# Substitutions in a nanobody against a Pcc1-like subunit

The target is the KEOPS complex Pcc1-like subunit from Stygiolobus.

Target sequence: MKISITLRIRTSQPNNVAKIVNVDNINIPRGMEIKVEPTDDDLIVIVSMNIEKPSDILTLKNTADEIIQQINLIEKTLNKVR

Starting nanobody, numbered sequentially rather than by an antibody scheme: QVQLVESGGGSVQAGGSLRLSCVASGDTDSIYFTGWFRQAPGKEREGVAALDGRRGLEYYADSVKGRFTVSLDNAKNTVYLQMNSLKPEDTALYYCAAVFEDPLNPFGPESYAYWGQGTQVTVSA

Folding the sequences together gives this model.
Amino acid sequence: MKISITLRIRTSQPNNVAKIVNVDNINIPRGMEIKVEPTDDDLIVIVSMNIEKPSDILTLKNTADEIIQQINLIEKTLNKVR
Amino acid sequence: QVQLVESGGGSVQAGGSLRLSCVASGDTDSIYFTGWFRQAPGKEREGVAALDGRRGLEYYADSVKGRFTVSLDNAKNTVYLQMNSLKPEDTALYYCAAVFEDPLNPFGPESYAYWGQGTQVTVSA
Repeated sequence: MKISITLRIRTSQPNNVAKIVNVDNINIPRGMEIKVEPTDDDLIVIVSMNIEKPSDILTLKNTADEIIQQINLIEKTLNKVR
Repeated sequence: QVQLVESGGGSVQAGGSLRLSCVASGDTDSIYFTGWFRQAPGKEREGVAALDGRRGLEYYADSVKGRFTVSLDNAKNTVYLQMNSLKPEDTALYYCAAVFEDPLNPFGPESYAYWGQGTQVTVSA
């Protein structure tokens, strides 16, 4: 069974956040896909994984949480430069 | 105590769209996750979408990804399931469910404490 989580994150800098998030996603678990799509006012992040055992769902949730924390840090860093 | 009432079901042709509503009443501020499940005749109840109402995370089964969208209107205590590009395989009784904590499996029916009575969706070829 394949499950995806969609994060819809409002940001004033969707393209800049997207570029930084893509560079930082180098050590994802095998069988997981992460897509990062900037829009006008949002960053859309889709994390997908095949679920073969219950711990796979926890892995999926933890990755989504890590991405949220990465984006919060990126936005703080971008705001400090200004 | 939470009561859930689904509406918006009906009959459509393949390729059509429907929007289901799940109106919550009672202790709605305690709801953490809302899940959408479906059950076709002779099949097990399966989760198709779920919403983490506190963080805004949307969960989708691969079979509905890109076609179904879950959303929340807090002012109306209503969770929606927008169903686009419907297929005959989507024919089922659709239920919404709610739970007051982060479920171990958002698509496991056993993770949810409160259930609606369901609304029928029928998709003809």

Every structure and effect described here comes from computer prediction, with nothing measured in a lab.

## P106V

Does P106V weaken or strengthen the binder's association with the target? It is predicted to weaken it.

Pro106, in the binder's CDR3 loop, rests against Lys61 on a target helix. Valine only grazes that lysine and the target's Ile57. Proline's ring restricts the backbone, so it may shape the loop as well as supply a contact. The starting design remains the current lead.

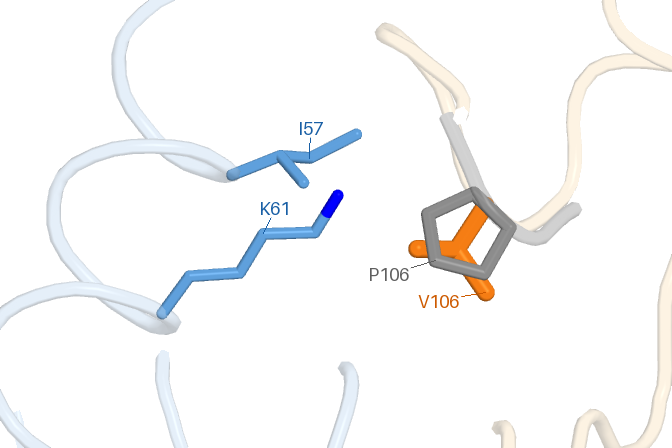
P106V beside target Ile57 and Lys61, with the old side chain gray, the new one orange and target residues blue. Dashes in these pictures mark polar contacts in a single prediction; the discussion ignores those that don't recur across predictions.

## P103R

Is the binder improved by P103R? It appears not; predicted binding worsens sharply.

The backbone of Pro103 in CDR3 forms a hydrogen bond with target Lys61. With arginine here, the binder cannot be placed reliably on the target. A plausible reading is that the rigid proline holds the backbone in position for that bond. Pro103 stays.

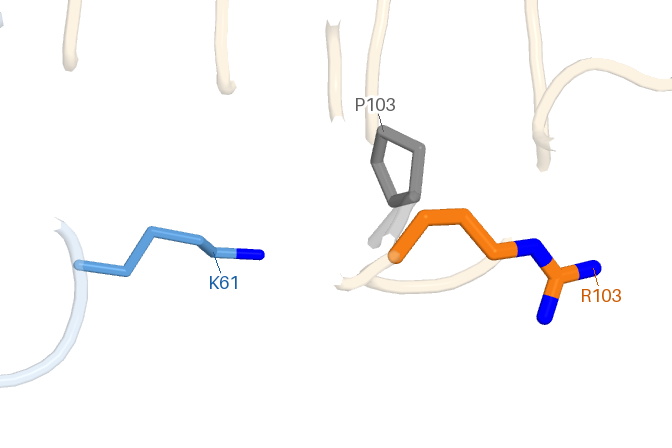
P103R shown with target Lys61.

## Y59R and P106W

Is the variant with Y59R and P106W a weaker or stronger partner for the target? Much weaker, according to the prediction.

Tyr59 in CDR2 lies against both the target's strand residue Ile5 and its helical Lys61, which binder Pro106 also touches. The variant has no dependable binding geometry and is dropped. A positive charge near the lysine or a bulky ring in the loop could each be responsible.

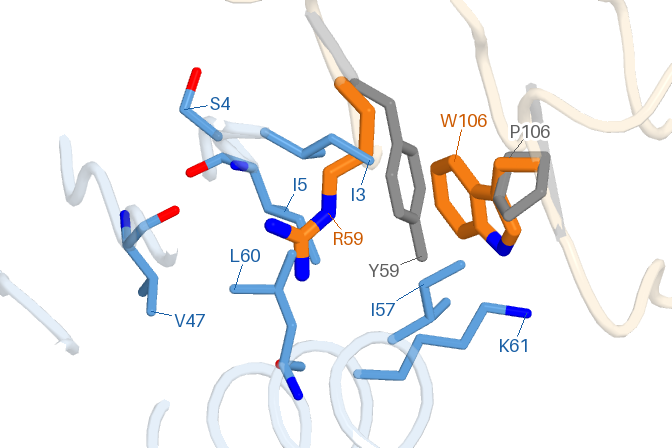
Y59R and P106W overlaid on the earlier design's pose, with target residues including Ile5, Ile57 and Lys61.

## L57V and D102R

Are L57V and D102R together positive, negative or null for affinity? Strongly negative, as modelled.

Leu57 in CDR2 makes hydrophobic contact with target Ile5 and Leu7, while Asp102 in CDR3 forms a salt bridge with target Lys61. After the substitutions, no convincing complex emerges. Valine has less reach, and arginine could turn attraction into repulsion, but this variant cannot separate the two. Neither is kept.

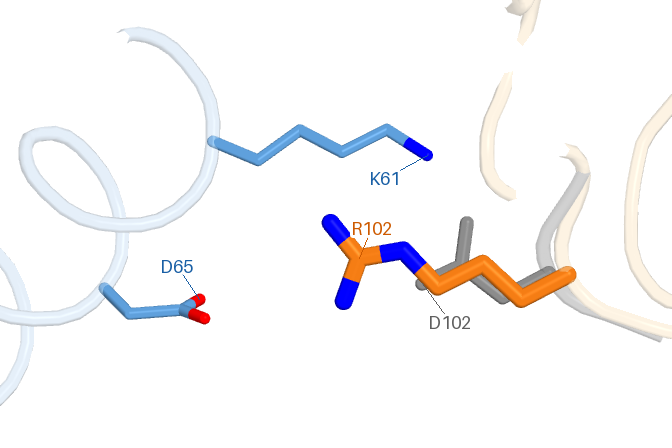
D102R overlaid on the earlier design's pose, with target Lys61 and Asp65.

## G56N and L104F

Do G56N and L104F damage the interface? No, they are predicted to benefit binding.

Position 56 in CDR2 only brushes target Thr6, as either glycine or asparagine. In CDR3, Leu104 makes marginal contact with target Ile57 and Lys61, whereas Phe104 settles against target Pro54 and forms a backbone hydrogen bond with Lys61. Aromatic rings often sit well against proline, which makes L104F the likelier contributor, although it is not tested alone. Both substitutions are carried into the current lead.

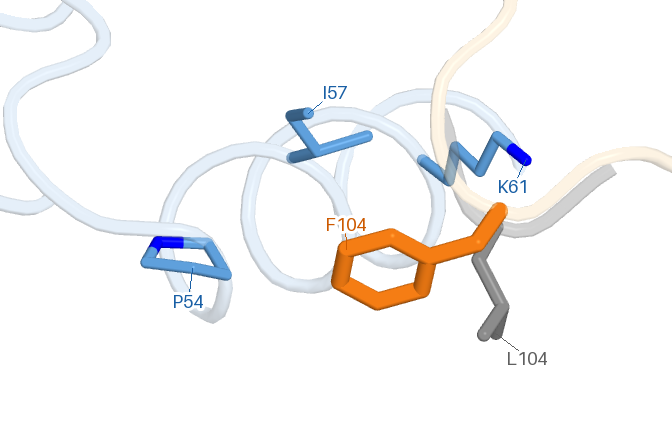
L104F shown with target Pro54, Ile57 and Lys61.

## F104I and F107M

What is the expected effect of F104I with F107M? The pair is expected to diminish binding.

In CDR3, Ile104 gives up the contact with target Pro54 and the hydrogen bond to Lys61, and merely skims target Ile57. Phe107 covers Met1 and Ile3 at the start of the target's strand, but methionine reaches only Ile3. Binder Pro106 also loses its contact with Lys61. The loop seems to loosen at several points, and the current lead keeps both phenylalanines.

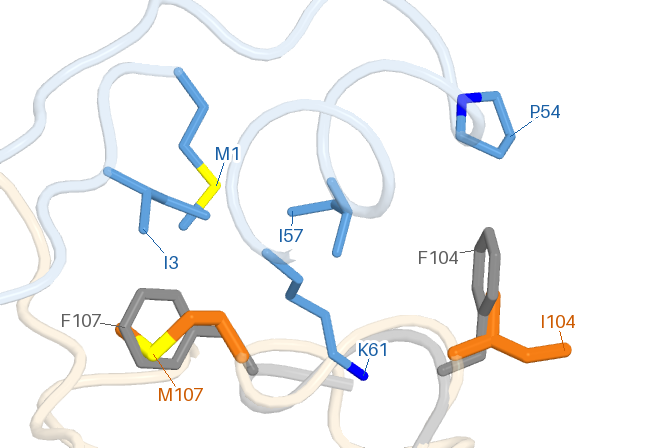
F104I and F107M shown with target Met1, Ile3, Pro54, Ile57 and Lys61.

## F107L

Does F107L weaken or strengthen the association? It weakens the computed association.

Leucine at this CDR3 position touches target Met1 and Ile3, just as phenylalanine does, so the contacts alone do not explain the decline. Perhaps a broad, flat ring fits this hydrophobic patch better than a smaller branched chain. Phe107 is retained.

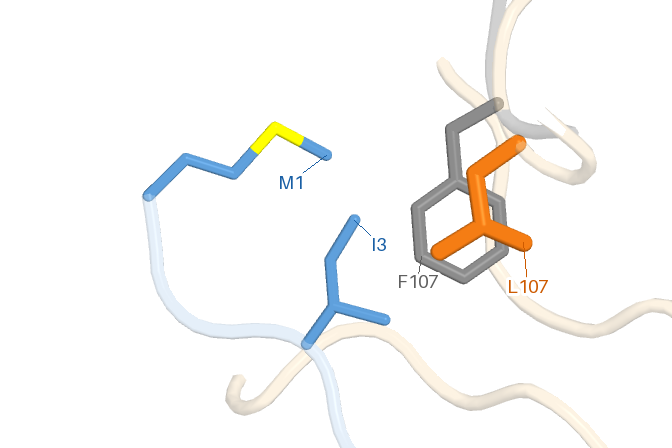
F107L beside target Met1 and Ile3.

## Y59S and F104L

Do Y59S and F104L improve the binder? It appears not; modelled binding becomes far worse.

In the current lead, Tyr59 spans target Ile5 and Lys61, and Phe104 engages target Pro54 and Lys61. The variant finds no trustworthy placement and is set aside. Because the starting design docks with Leu104, suspicion falls mainly on the small serine, though the two effects are not isolated.

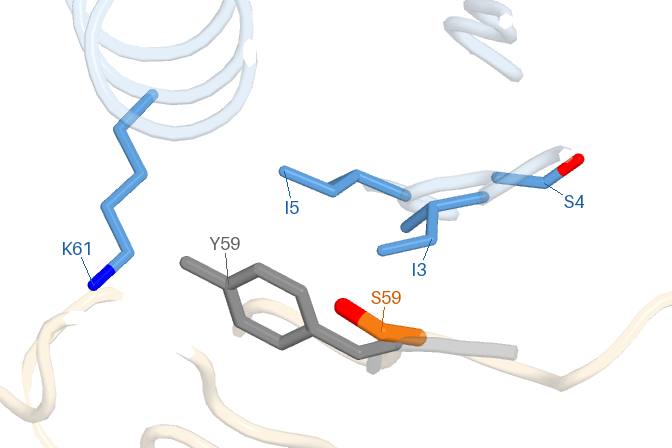
Y59S shown with target Ile3, Ser4, Ile5 and Lys61.

## D102K

Is the D102K variant a weaker or stronger partner? Far weaker, the prediction suggests.

Binder Asp102 pairs with the positive charge of target Lys61. Lysine puts a like charge in its place, and the binding geometry becomes uncertain. This time the charge reversal stands alone, and it agrees with the earlier variant containing D102R, so the salt bridge probably helps anchor CDR3. Asp102 stays.

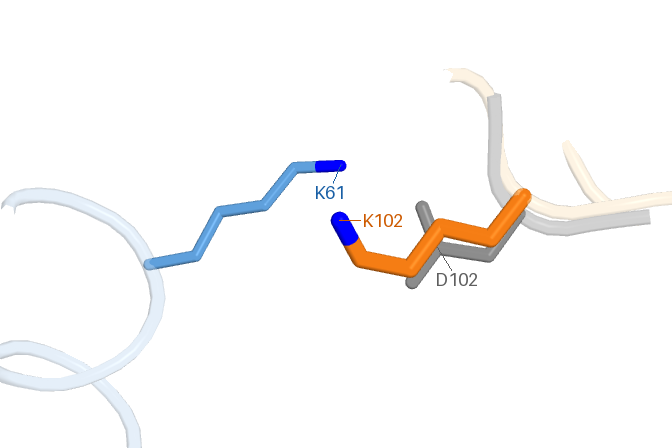
D102K overlaid on the earlier design's pose, with target Lys61.

## P103W

How does P103W rate for affinity: positive, negative or null? Its predicted effect is strongly negative.

Tryptophan replaces the CDR3 proline whose backbone bonds to target Lys61, and no reliable complex results. A charged and an aromatic replacement have now fared alike. That suggests a need for proline's backbone shape or its compactness, since both replacements are large. The current lead is unchanged.

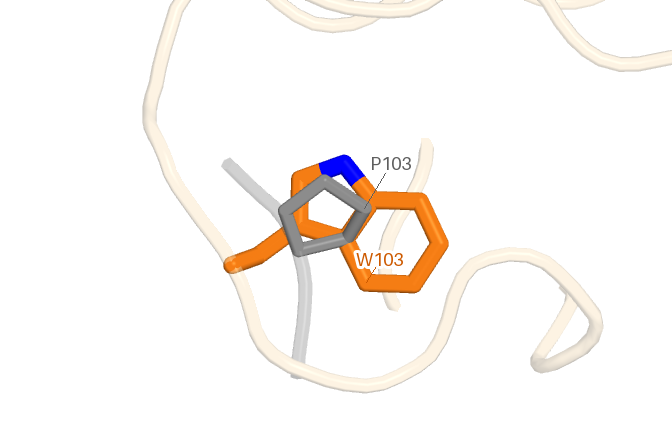
P103W overlaid on the earlier design's pose.

## Y59V

Does Y59V damage the interface? Yes, binding is predicted to suffer badly.

Binder Tyr59 reaches across target Ile5 and Lys61, and with valine the binder has no well-defined position on the target. Valine is hydrophobic but short, and probably cannot connect strand and helix in the same way. Changing this CDR2 position is enough by itself to cause a large loss, so the tyrosine remains.

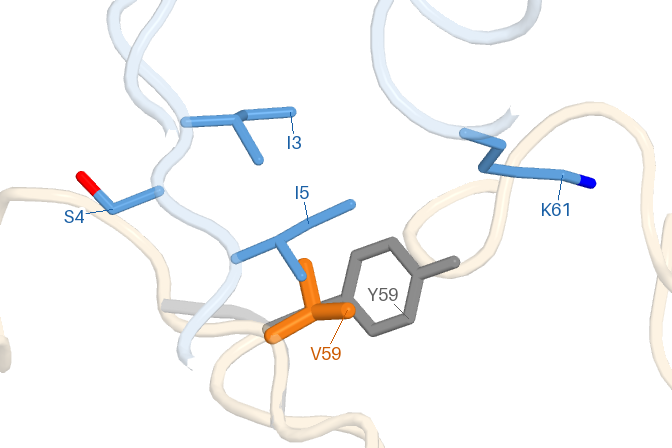
Y59V shown with target Ile3, Ser4, Ile5 and Lys61.

## N105I

What effect should N105I have on binding? It is expected to diminish it greatly.

Asn105 in CDR3 sits against target Ile57. Isoleucine might seem a natural match for that hydrophobic neighbor, yet it makes no consistent target contact. Binder Pro106 picks up Ile57, while binder Leu57 loses a contact with target Ile68 and Phe104 loses its backbone bond to Lys61. These scattered changes suggest that asparagine supports the loop's conformation, and it is kept.

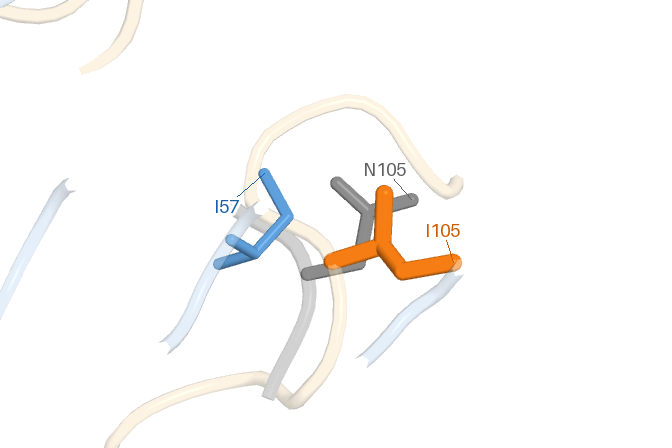
N105I beside target Ile57.

## Y59F

Does Y59F weaken or strengthen the association? It weakens it severely in the prediction.

Phenylalanine lacks only tyrosine's hydroxyl and still meets target Ile5 and Lys61. Elsewhere, binder Phe104 loses its backbone hydrogen bond to Lys61, but the contacts do not fully explain so large a drop. The hydroxyl may help organize the binder's loops, and every replacement tried at position 59 lacks this phenolic group. The current lead keeps Tyr59.

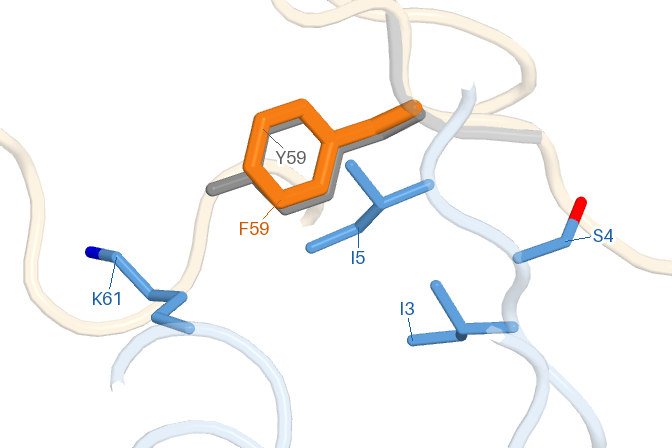
Y59F shown with target Ile3, Ser4, Ile5 and Lys61.

## E58Q

Is the binder improved by E58Q? Apparently not; computed binding worsens.

Glu58 in CDR2 makes a backbone-to-backbone hydrogen bond with target Thr6, while its side chain lies along target Arg8 and forms a salt bridge with it. Glutamine preserves only the backbone bond, and neighboring binder Leu57 loses touch with target Ile5. Since glutamine is nearly the same size, the negative charge is probably what matters. Glu58 stays.

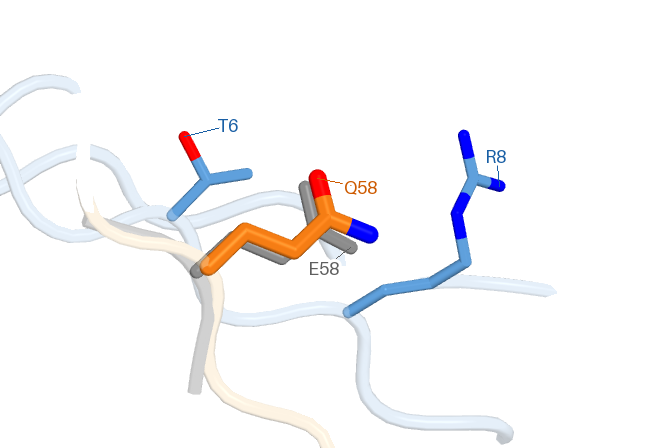
E58Q beside target Thr6 and Arg8.

## N56L

Does N56L make the binder a weaker or stronger partner? Apparently neither; predicted binding is about the same.

Asparagine and leucine both make only glancing contact with target Thr6. This CDR2 side chain seems to lie at the margin of the interface, where exchanging polar for hydrophobic matters little. The current lead retains Asn56.

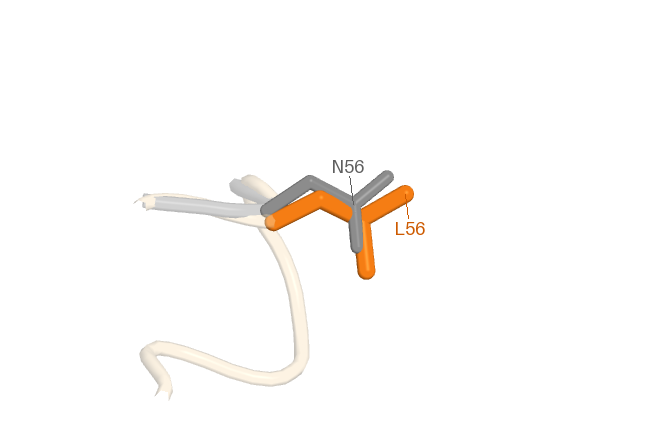
A close view of N56L in the binder.

## E58W and F107V

Is E58W with F107V positive, negative or null for affinity? Strongly negative, by computation.

The substitutions remove the binder's acidic partner for target Arg8 and the ring that covers target Met1 and Ile3. No credible docking remains, and the variant is discarded. Milder changes at each position were already unfavorable, so both may contribute by loosening opposite ends of the same target strand.

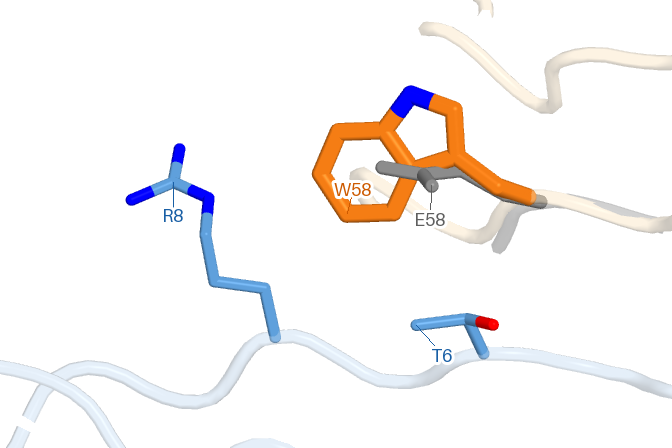
E58W shown with target Thr6 and Arg8.

## L57Y

Does L57Y damage the interface? No, it is predicted to benefit binding greatly.

Leu57 in CDR2 touches target Ile5, Leu7 and Ile68. Tyrosine keeps these contacts, extends to Ala64 and Asp65 on the target helix, and forms hydrogen bonds with both the backbone and the side chain of Asp65. Its ring appears to fill the hydrophobic space between strand and helix while bringing a hydroxyl to the polar rim. This variant becomes the current lead.

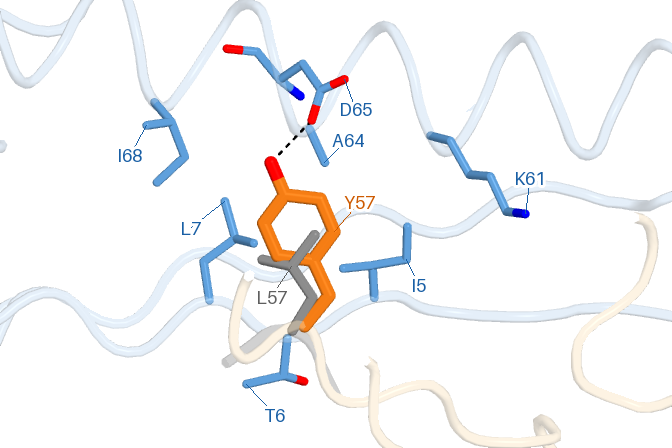
L57Y among target residues including Ile5, Leu7, Ala64, Asp65 and Ile68.

## What this target wants from a binder

The best design overall carries G56N, L57Y and L104F. It is predicted to bind far better than the starting nanobody, and its interface is modelled with confidence.

Final sequence: QVQLVESGGGSVQAGGSLRLSCVASGDTDSIYFTGWFRQAPGKEREGVAALDGRRNYEYYADSVKGRFTVSLDNAKNTVYLQMNSLKPEDTALYYCAAVFEDPFNPFGPESYAYWGQGTQVTVSA

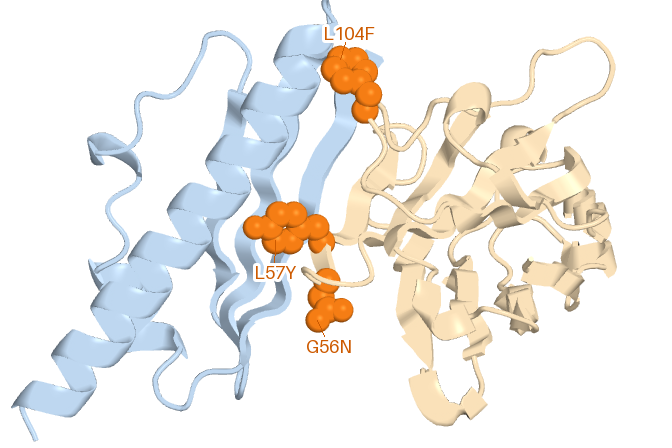
The whole final complex, with the target pale blue, the binder pale orange and the side chains changed by G56N, L57Y and L104F as orange spheres.

The predictions favor a binder that holds the target's first strand and the adjacent helix together. Binder Glu58, Tyr60 and Asp62 pair backbone to backbone with target Thr6, Ser4 and Lys2, respectively. Acidic side chains are preferred at binder positions 58 and 102, opposite target Arg8 and Lys61. Binder Arg55 adds a salt bridge to target Asp65, and binder Lys65 a hydrogen bond to target Ser48, although positions 55, 60, 62 and 65 are never varied.

Between strand and helix, the predictions favor tyrosine at binder positions 57 and 59, and at 59 even phenylalanine falls far short. In CDR3 they favor Phe107 over target Met1 and Ile3 and, less certainly, Phe104 against target Pro54. The backbone bond from Phe104 to Lys61 is absent in the final design, so it seems dispensable. Binder Pro103, Asn105 and Pro106 are best preserved, probably because they shape the loop, while position 56 accepts asparagine or leucine about equally.

The changes to avoid, on these predictions, are positive charges facing target Lys61, loss of the charge facing Arg8, smaller replacements for the aromatic residues at 59 and 107, and substitutions that disturb the proline-rich stretch of CDR3.